Designing a helical minibinder against Mediator subunit 21

This site asks a binder to do two kinds of chemistry side by side. Its helices expose aromatic and aliphatic side chains that need covering, next to a stretch rich in arginine and lysine that needs either water or suitable partners. The target is Mediator of RNA polymerase II transcription subunit 21 from Didymosphaeriaceae, possibly just one domain of it. All the structures and binding outcomes here come from computational prediction, with nothing measured.

Target sequence: MAPPPVFRGETTLTTIQTIDQLTTRVHELFQQAFDLYHDSKHAIVASERENASLQLRVLSETLQKDIAGQQEVSASLNVTDVAEVHVTAGYTKDEAVIRAKEDLAGLSRRIETIERLISKIVAEMVYGNFSQ

Starting binder, 79 residues: SYEKAKKELEKMKKIVEKMMKDGKNSERVQFMLEFMLRMVKVAMEEVEEDKDDDDDDEAEDIAELLLKLFLSILKNLFQ

The binder presents its second and third helices to the target. Binder F31, F35 and M39 lie against a hydrophobic patch that includes target F30, F34, Y37 and I121, while several binder carboxylates face target R109, R110, R116 and K120. Each variant is built on and compared with the working design, meaning the best one so far.

The modelled interface after S72L is plausibly as stable as before. Binder S72, on helix 3, touches target H27 and hydrogen bonds to it; leucine keeps the touch but cannot make the bond. Some polar pairings rearrange elsewhere, including loss of the salt bridge from binder D61 to target R109, with no net gain. Serine stays.

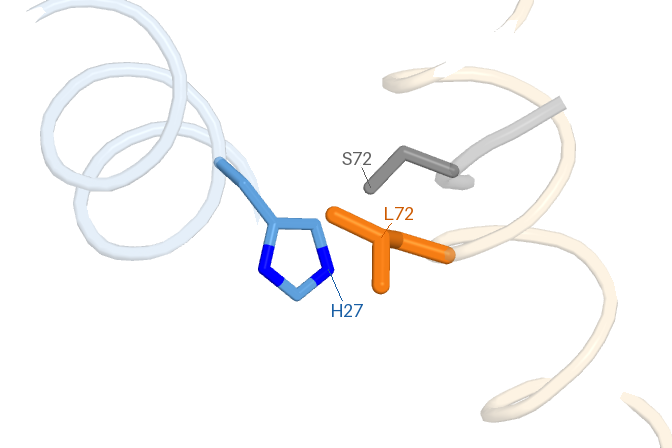
S72L beside target H27, with the old side chain in gray, the new one in orange and target residues in blue, as in all the close-ups. In every panel, a dashed line is a polar contact in that particular model; the text follows the consensus of the predictions, so the two can differ.

Consider D61K, which tends to worsen predicted binding. D61 on binder helix 3 pairs with target R109, and lysine brings a positive charge to that arginine. The variant cannot be placed reliably on the target, so repulsion is an inference from the old structure. We keep the aspartate.

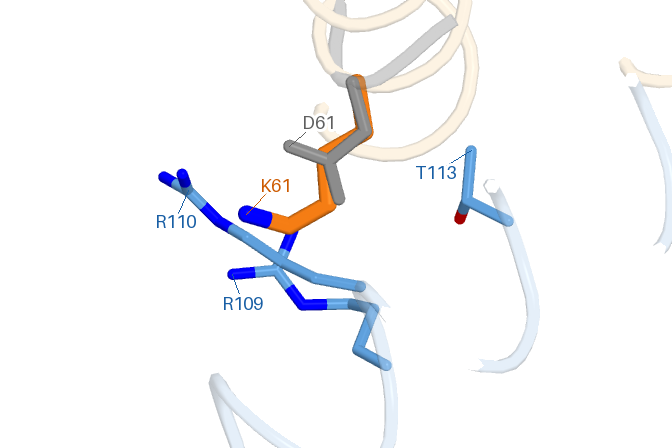
D61K laid onto the earlier design's pose, with target R109, R110 and T113.

The R28A+E46A change seems to hurt in the prediction. Both positions are on binder helix 2: R28 rests against target F34 and pairs with target D35, while E46 bridges target R116 and K120. Alanines remove charge and reach at both places, and no dependable complex emerges. I cannot divide the blame between them, and neither is kept.

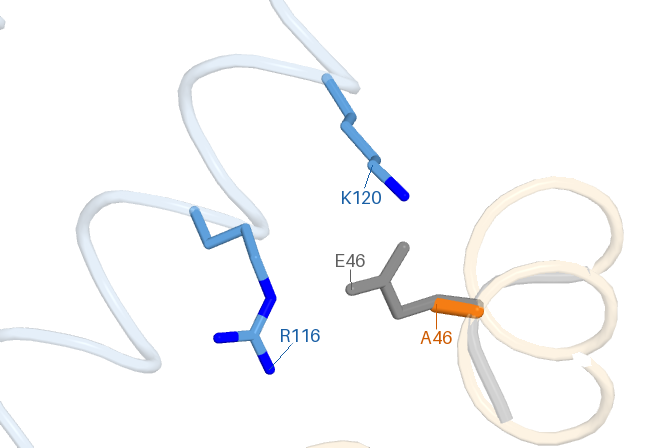
E46A laid onto the earlier design's pose, with target R116 and K120.

Against the working design, N76F is computed to be equivalent. Near the end of binder helix 3, the asparagine hydrogen bonds to target H27, whereas the phenylalanine leans on target Q31 and F34. Binder D50 also finds target R116. Exchanging a polar bond for nonpolar contact looks like an even trade, and asparagine remains.

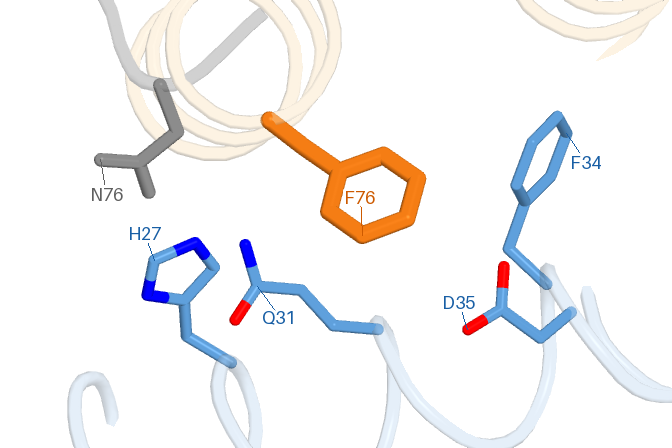
N76F with target H27, Q31, F34 and D35.

After F35E, the predicted interface is plausibly less stable. F35 on binder helix 2 sits among target F30, Y37, I121 and M125. Glutamate would leave that greasy surface poorly covered and put a charge where it is hard to hydrate, which may be why the binding mode becomes uncertain. The ring stays.

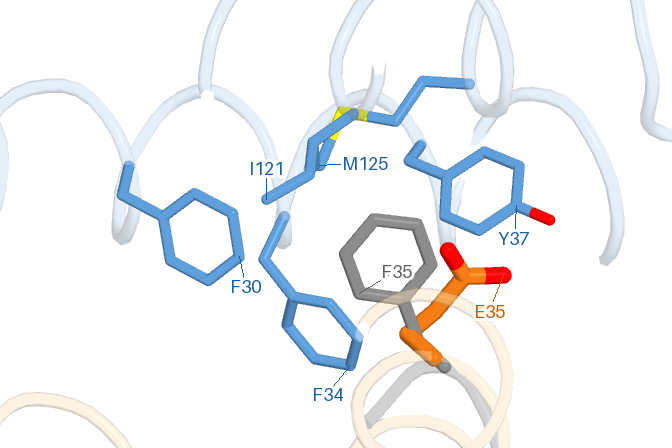
F35E laid onto the earlier design's pose, with target F30, F34, Y37, I121 and M125.

Take E46K+E49H, which tends to weaken modelled binding. Both binder glutamates pair with target K120, and E46 also reaches target R116. One charge is now reversed and the other largely neutralized, leaving no trustworthy arrangement of the chains. This basic patch probably wants acidic partners, though the two substitutions are not separated here. Both are dropped.

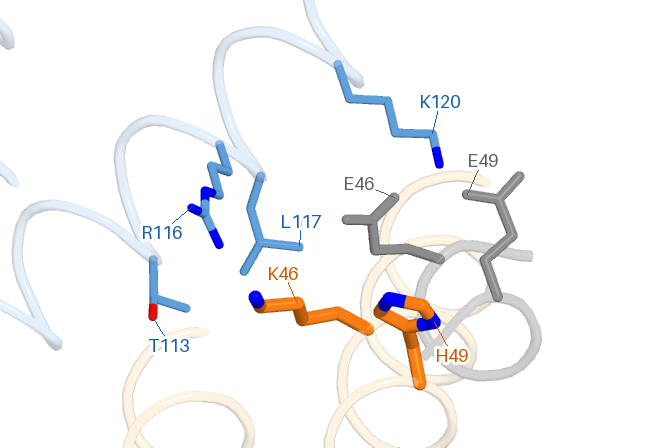
E46K+E49H with target T113, R116, L117 and K120.

The K68E change seems to help predicted binding. The lysine on binder helix 3 sits close to target R110, like charge against like. Glutamate forms a salt bridge with that arginine and also touches target H27. Binder E64 gives up its own bridge to R110, and binder S72 its hydrogen bond to H27, while binder R28 and D50 gain partners in target H38 and R116. Turning repulsion into attraction is the likeliest explanation. K68E enters the working design.

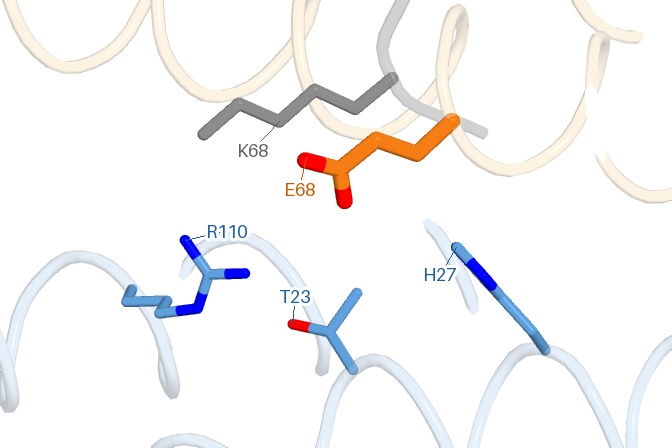
K68E with target T23, H27 and R110.

Relative to this new working design, L66A comes out level in the calculation. The leucine on binder helix 3 only grazes target L117, and so does alanine. The hydrogen bond from binder R28 to target H38 disappears without evident cost. Position 66 appears to contribute little to the interface, and leucine is retained.

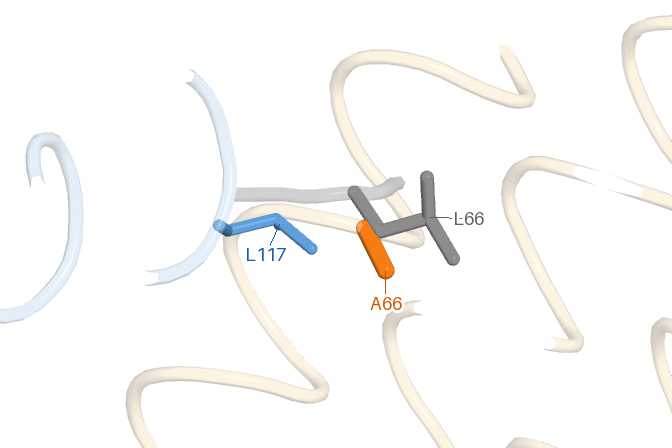
L66A with target L117.

With F31L+F35E, the modelled interface is plausibly far less stable. Binder F31 spreads across target F34, Y37, H38, K41 and H42, and F35 covers the adjoining hydrophobic patch a helical turn away. Removing both rings leaves no credible docked structure. F35E was already harmful alone, but in an earlier background, so the share due to F31L is unknown. Both phenylalanines stay.

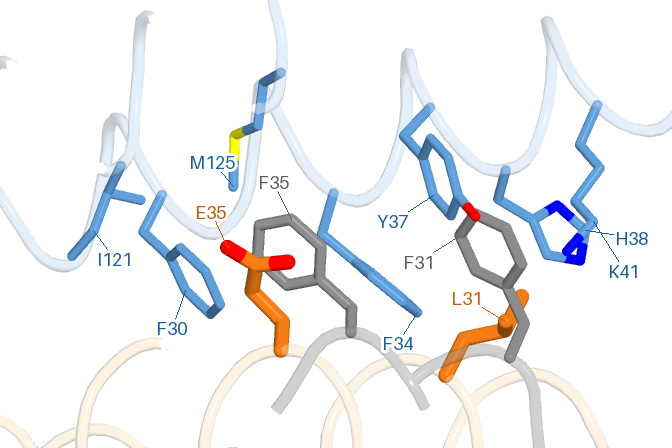
F31L+F35E with target F30, F34, Y37, H38, K41, I121 and M125.

Now consider F35H, which tends to worsen predicted binding severely. Histidine preserves a flat ring at this binder position, but a smaller and much more polar one. The fit against target F30, F34, Y37, I121 and M125 gives way to an unresolved placement. Together with glutamate, this suggests that the patch needs hydrophobic bulk and that a ring alone is insufficient. Histidine is discarded.

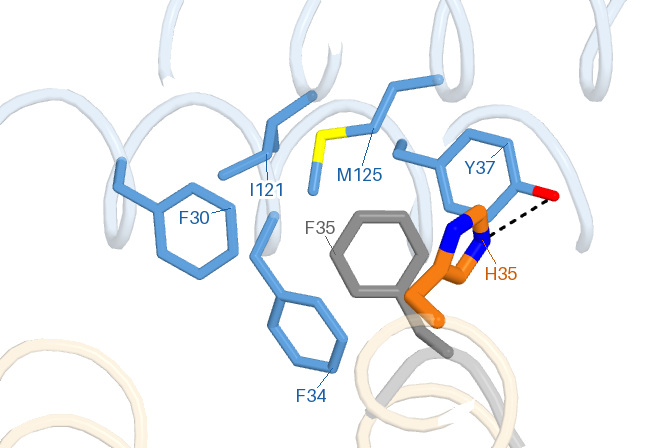
F35H with target F30, F34, Y37, I121 and M125.

The L65V change seems to help greatly in the model. Leucine on binder helix 3 meets target T113, I114 and L117; valine keeps these and adds target R110. Binder E64 recovers its bridge to R110, binder E68 hydrogen bonds to target H27, and binder E27 comes against target H42. Perhaps the shorter side chain lets the helices settle together more snugly, although the contacts do not fully account for so large a gain. L65V is carried forward.

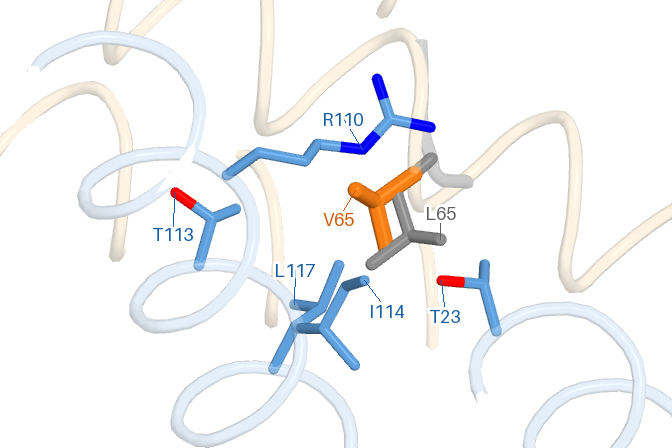
L65V with target T23, R110, T113, I114 and L117.

Compared with the working design, K11E+V42I is predicted to bind better. Position 11, on binder helix 1, has no lasting contact with the target as either residue. On helix 2, valine touches target K120, and the larger isoleucine extends to target I121 and E124 too. A few contacts lapse, including binder E58 with target R116. Better filling at 42 is an attractive explanation, but K11E could act through overall charge or the binder's fold, and neither is tested alone. Both are adopted.

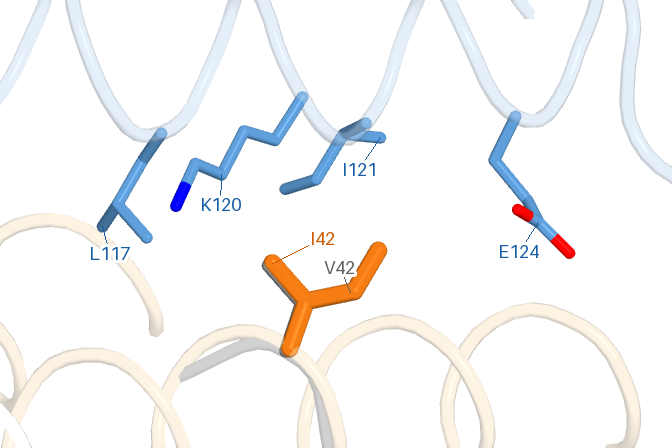
V42I with target L117, K120, I121 and E124.

The computed interface after E46L+S72L is plausibly less stable. Leucine at binder position 46 lies against target R116, L117 and K120 but forfeits the glutamate's salt bridges. Leucine at 72 touches target H27 and Q31, without the serine's backbone hydrogen bond to Q31. Binder E49 picks up R116, while binder E58 ends up near the similarly charged target E112. The added nonpolar contact apparently fails to repay these changes, and the pair is set aside.

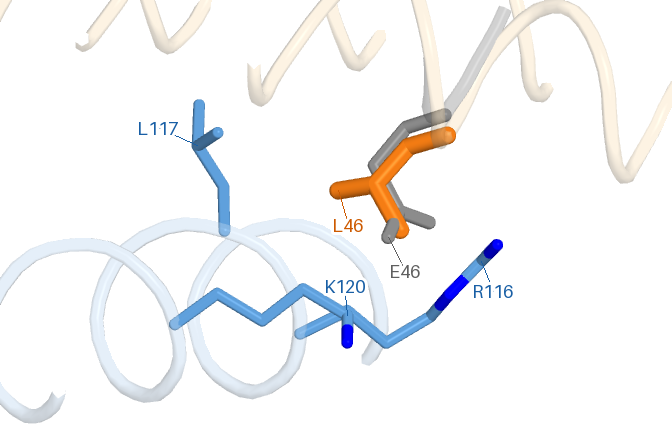
E46L with target R116, L117 and K120.

Consider S72L by itself, which now tends to weaken predicted binding. The leucine touches target H27 and Q31 and retains the backbone hydrogen bond to Q31. Further off, binder F31 loses target F34 and binder R38 gains contact with target E124. The extra bulk may shift the binder slightly, though the local contacts show no obvious fault. Since this substitution was neutral in the starting design, its effect seems to depend on context, and the preceding loss cannot be assigned to E46L alone. Serine stays.

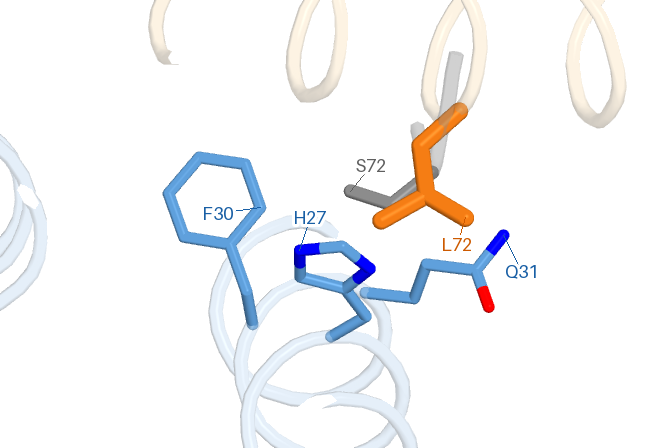
S72L with target H27, F30 and Q31.

The R28Y+D57K change seems to hurt modelled binding. Tyrosine at binder position 28 still touches target H38, but loses the hydrogen bond to it and replaces the salt bridge to target D35 with a hydrogen bond. At binder position 57, lysine turns a bridge with target R109 into an encounter between positive charges. Either could explain the decline, and neither is kept.

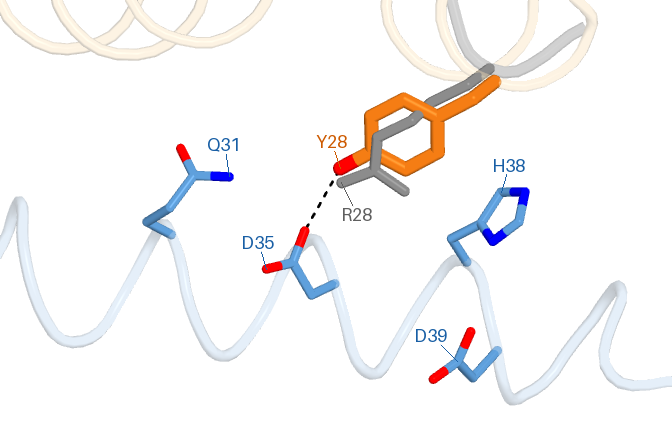
R28Y with target Q31, D35, H38 and D39.

Set beside the working design, E60D is predicted to be equivalent. This position on binder helix 3 makes no persistent target contact before or after, and the charge is conserved, so there is little for the target to notice. Glutamate remains.

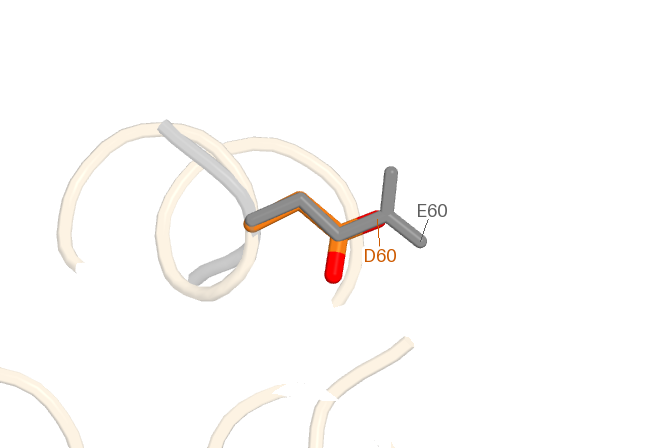
E60D, with no target residue close enough to be drawn.

Following F31Y+F35N, the predicted interface is plausibly less stable. Binder Y31 keeps target H38, K41 and H42 and hydrogen bonds to target S131, but leaves target F34 and Y37. Binder N35 touches target F34 and F130, abandoning target Y37, I121, E124 and M125. Binder E27 also loses its hydrogen bonds to the target histidines. New contacts toward the target's C-terminus apparently do not replace the hydrophobic cover. This fits the other polar replacements at 35, although the tyrosine may contribute. Neither is adopted.

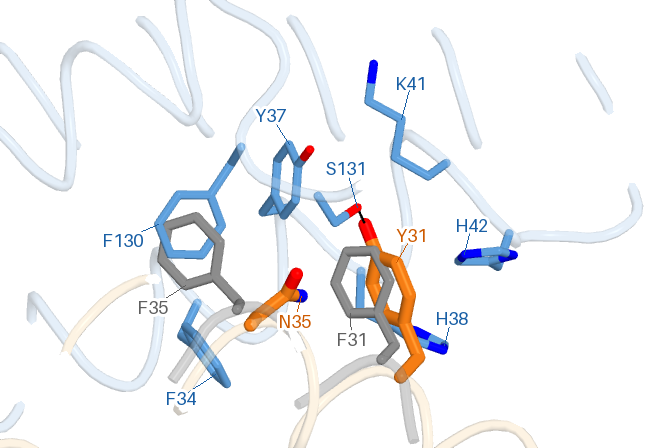
F31Y+F35N with target F34, Y37, H38, K41, H42, F130 and S131.

Take D61A, which tends to leave predicted binding alone. Alanine at this binder position keeps contact with target T113 and gives up the salt bridge to target R109, an arginine that binder D57 also pairs with in the working design. The bridge therefore looks dispensable, and the earlier trouble with lysine more likely reflects the added positive charge. Aspartate stays.

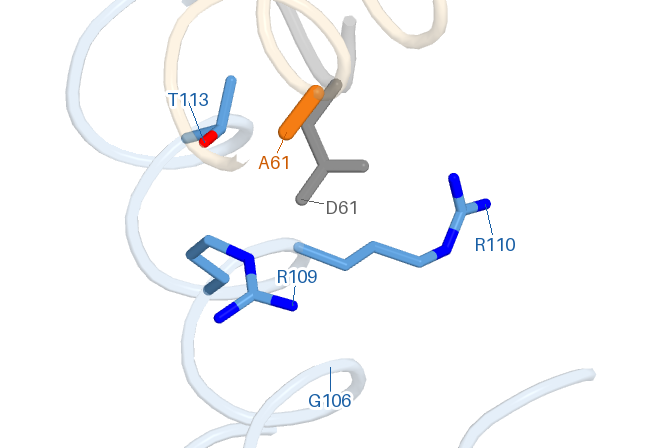
D61A with target G106, R109, R110 and T113.

The best design overall carries K11E+V42I+L65V+K68E. It is predicted to bind far better than the starting design, with a confidently modelled interface.

Final binder: SYEKAKKELEEMKKIVEKMMKDGKNSERVQFMLEFMLRMVKIAMEEVEEDKDDDDDDEAEDIAEVLLELFLSILKNLFQ

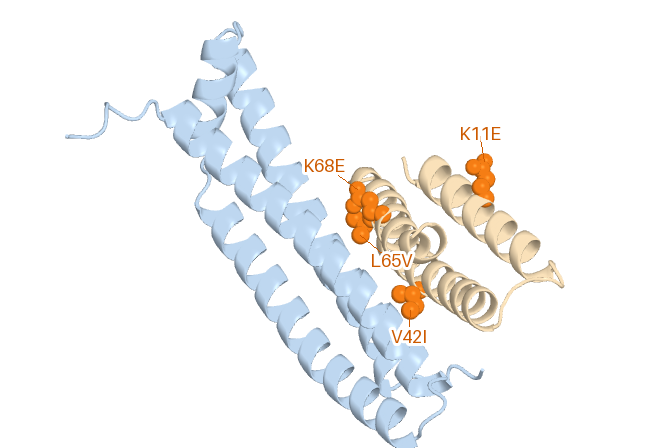
The whole final complex, with the target in pale blue, the binder in pale orange and side chains that differ from the start as orange spheres.

For this target, the predictions favor a hydrophobic center on binder helix 2. The clearest requirement is a large nonpolar side chain at 35, where phenylalanine covers target F34, Y37, I121 and M125. Binder F31, M39 and I42 extend that surface, though their individual contributions are not isolated. On helix 3, compact valine is preferred to leucine at 65, against target T113, I114 and L117, and small serine is the safer choice at 72.

Around that center, the predictions favor complementary charge: glutamate at binder position 68 for target R110 and, on evidence from paired substitutions, acids at 46, 49 and 57 for target R116, K120 and R109, with arginine at 28 for target D35. Binder positions 60, 61, 66 and 76 tolerate at least one alternative. What they argue against is a polar or charged residue at 35, and lysine facing the target's arginines.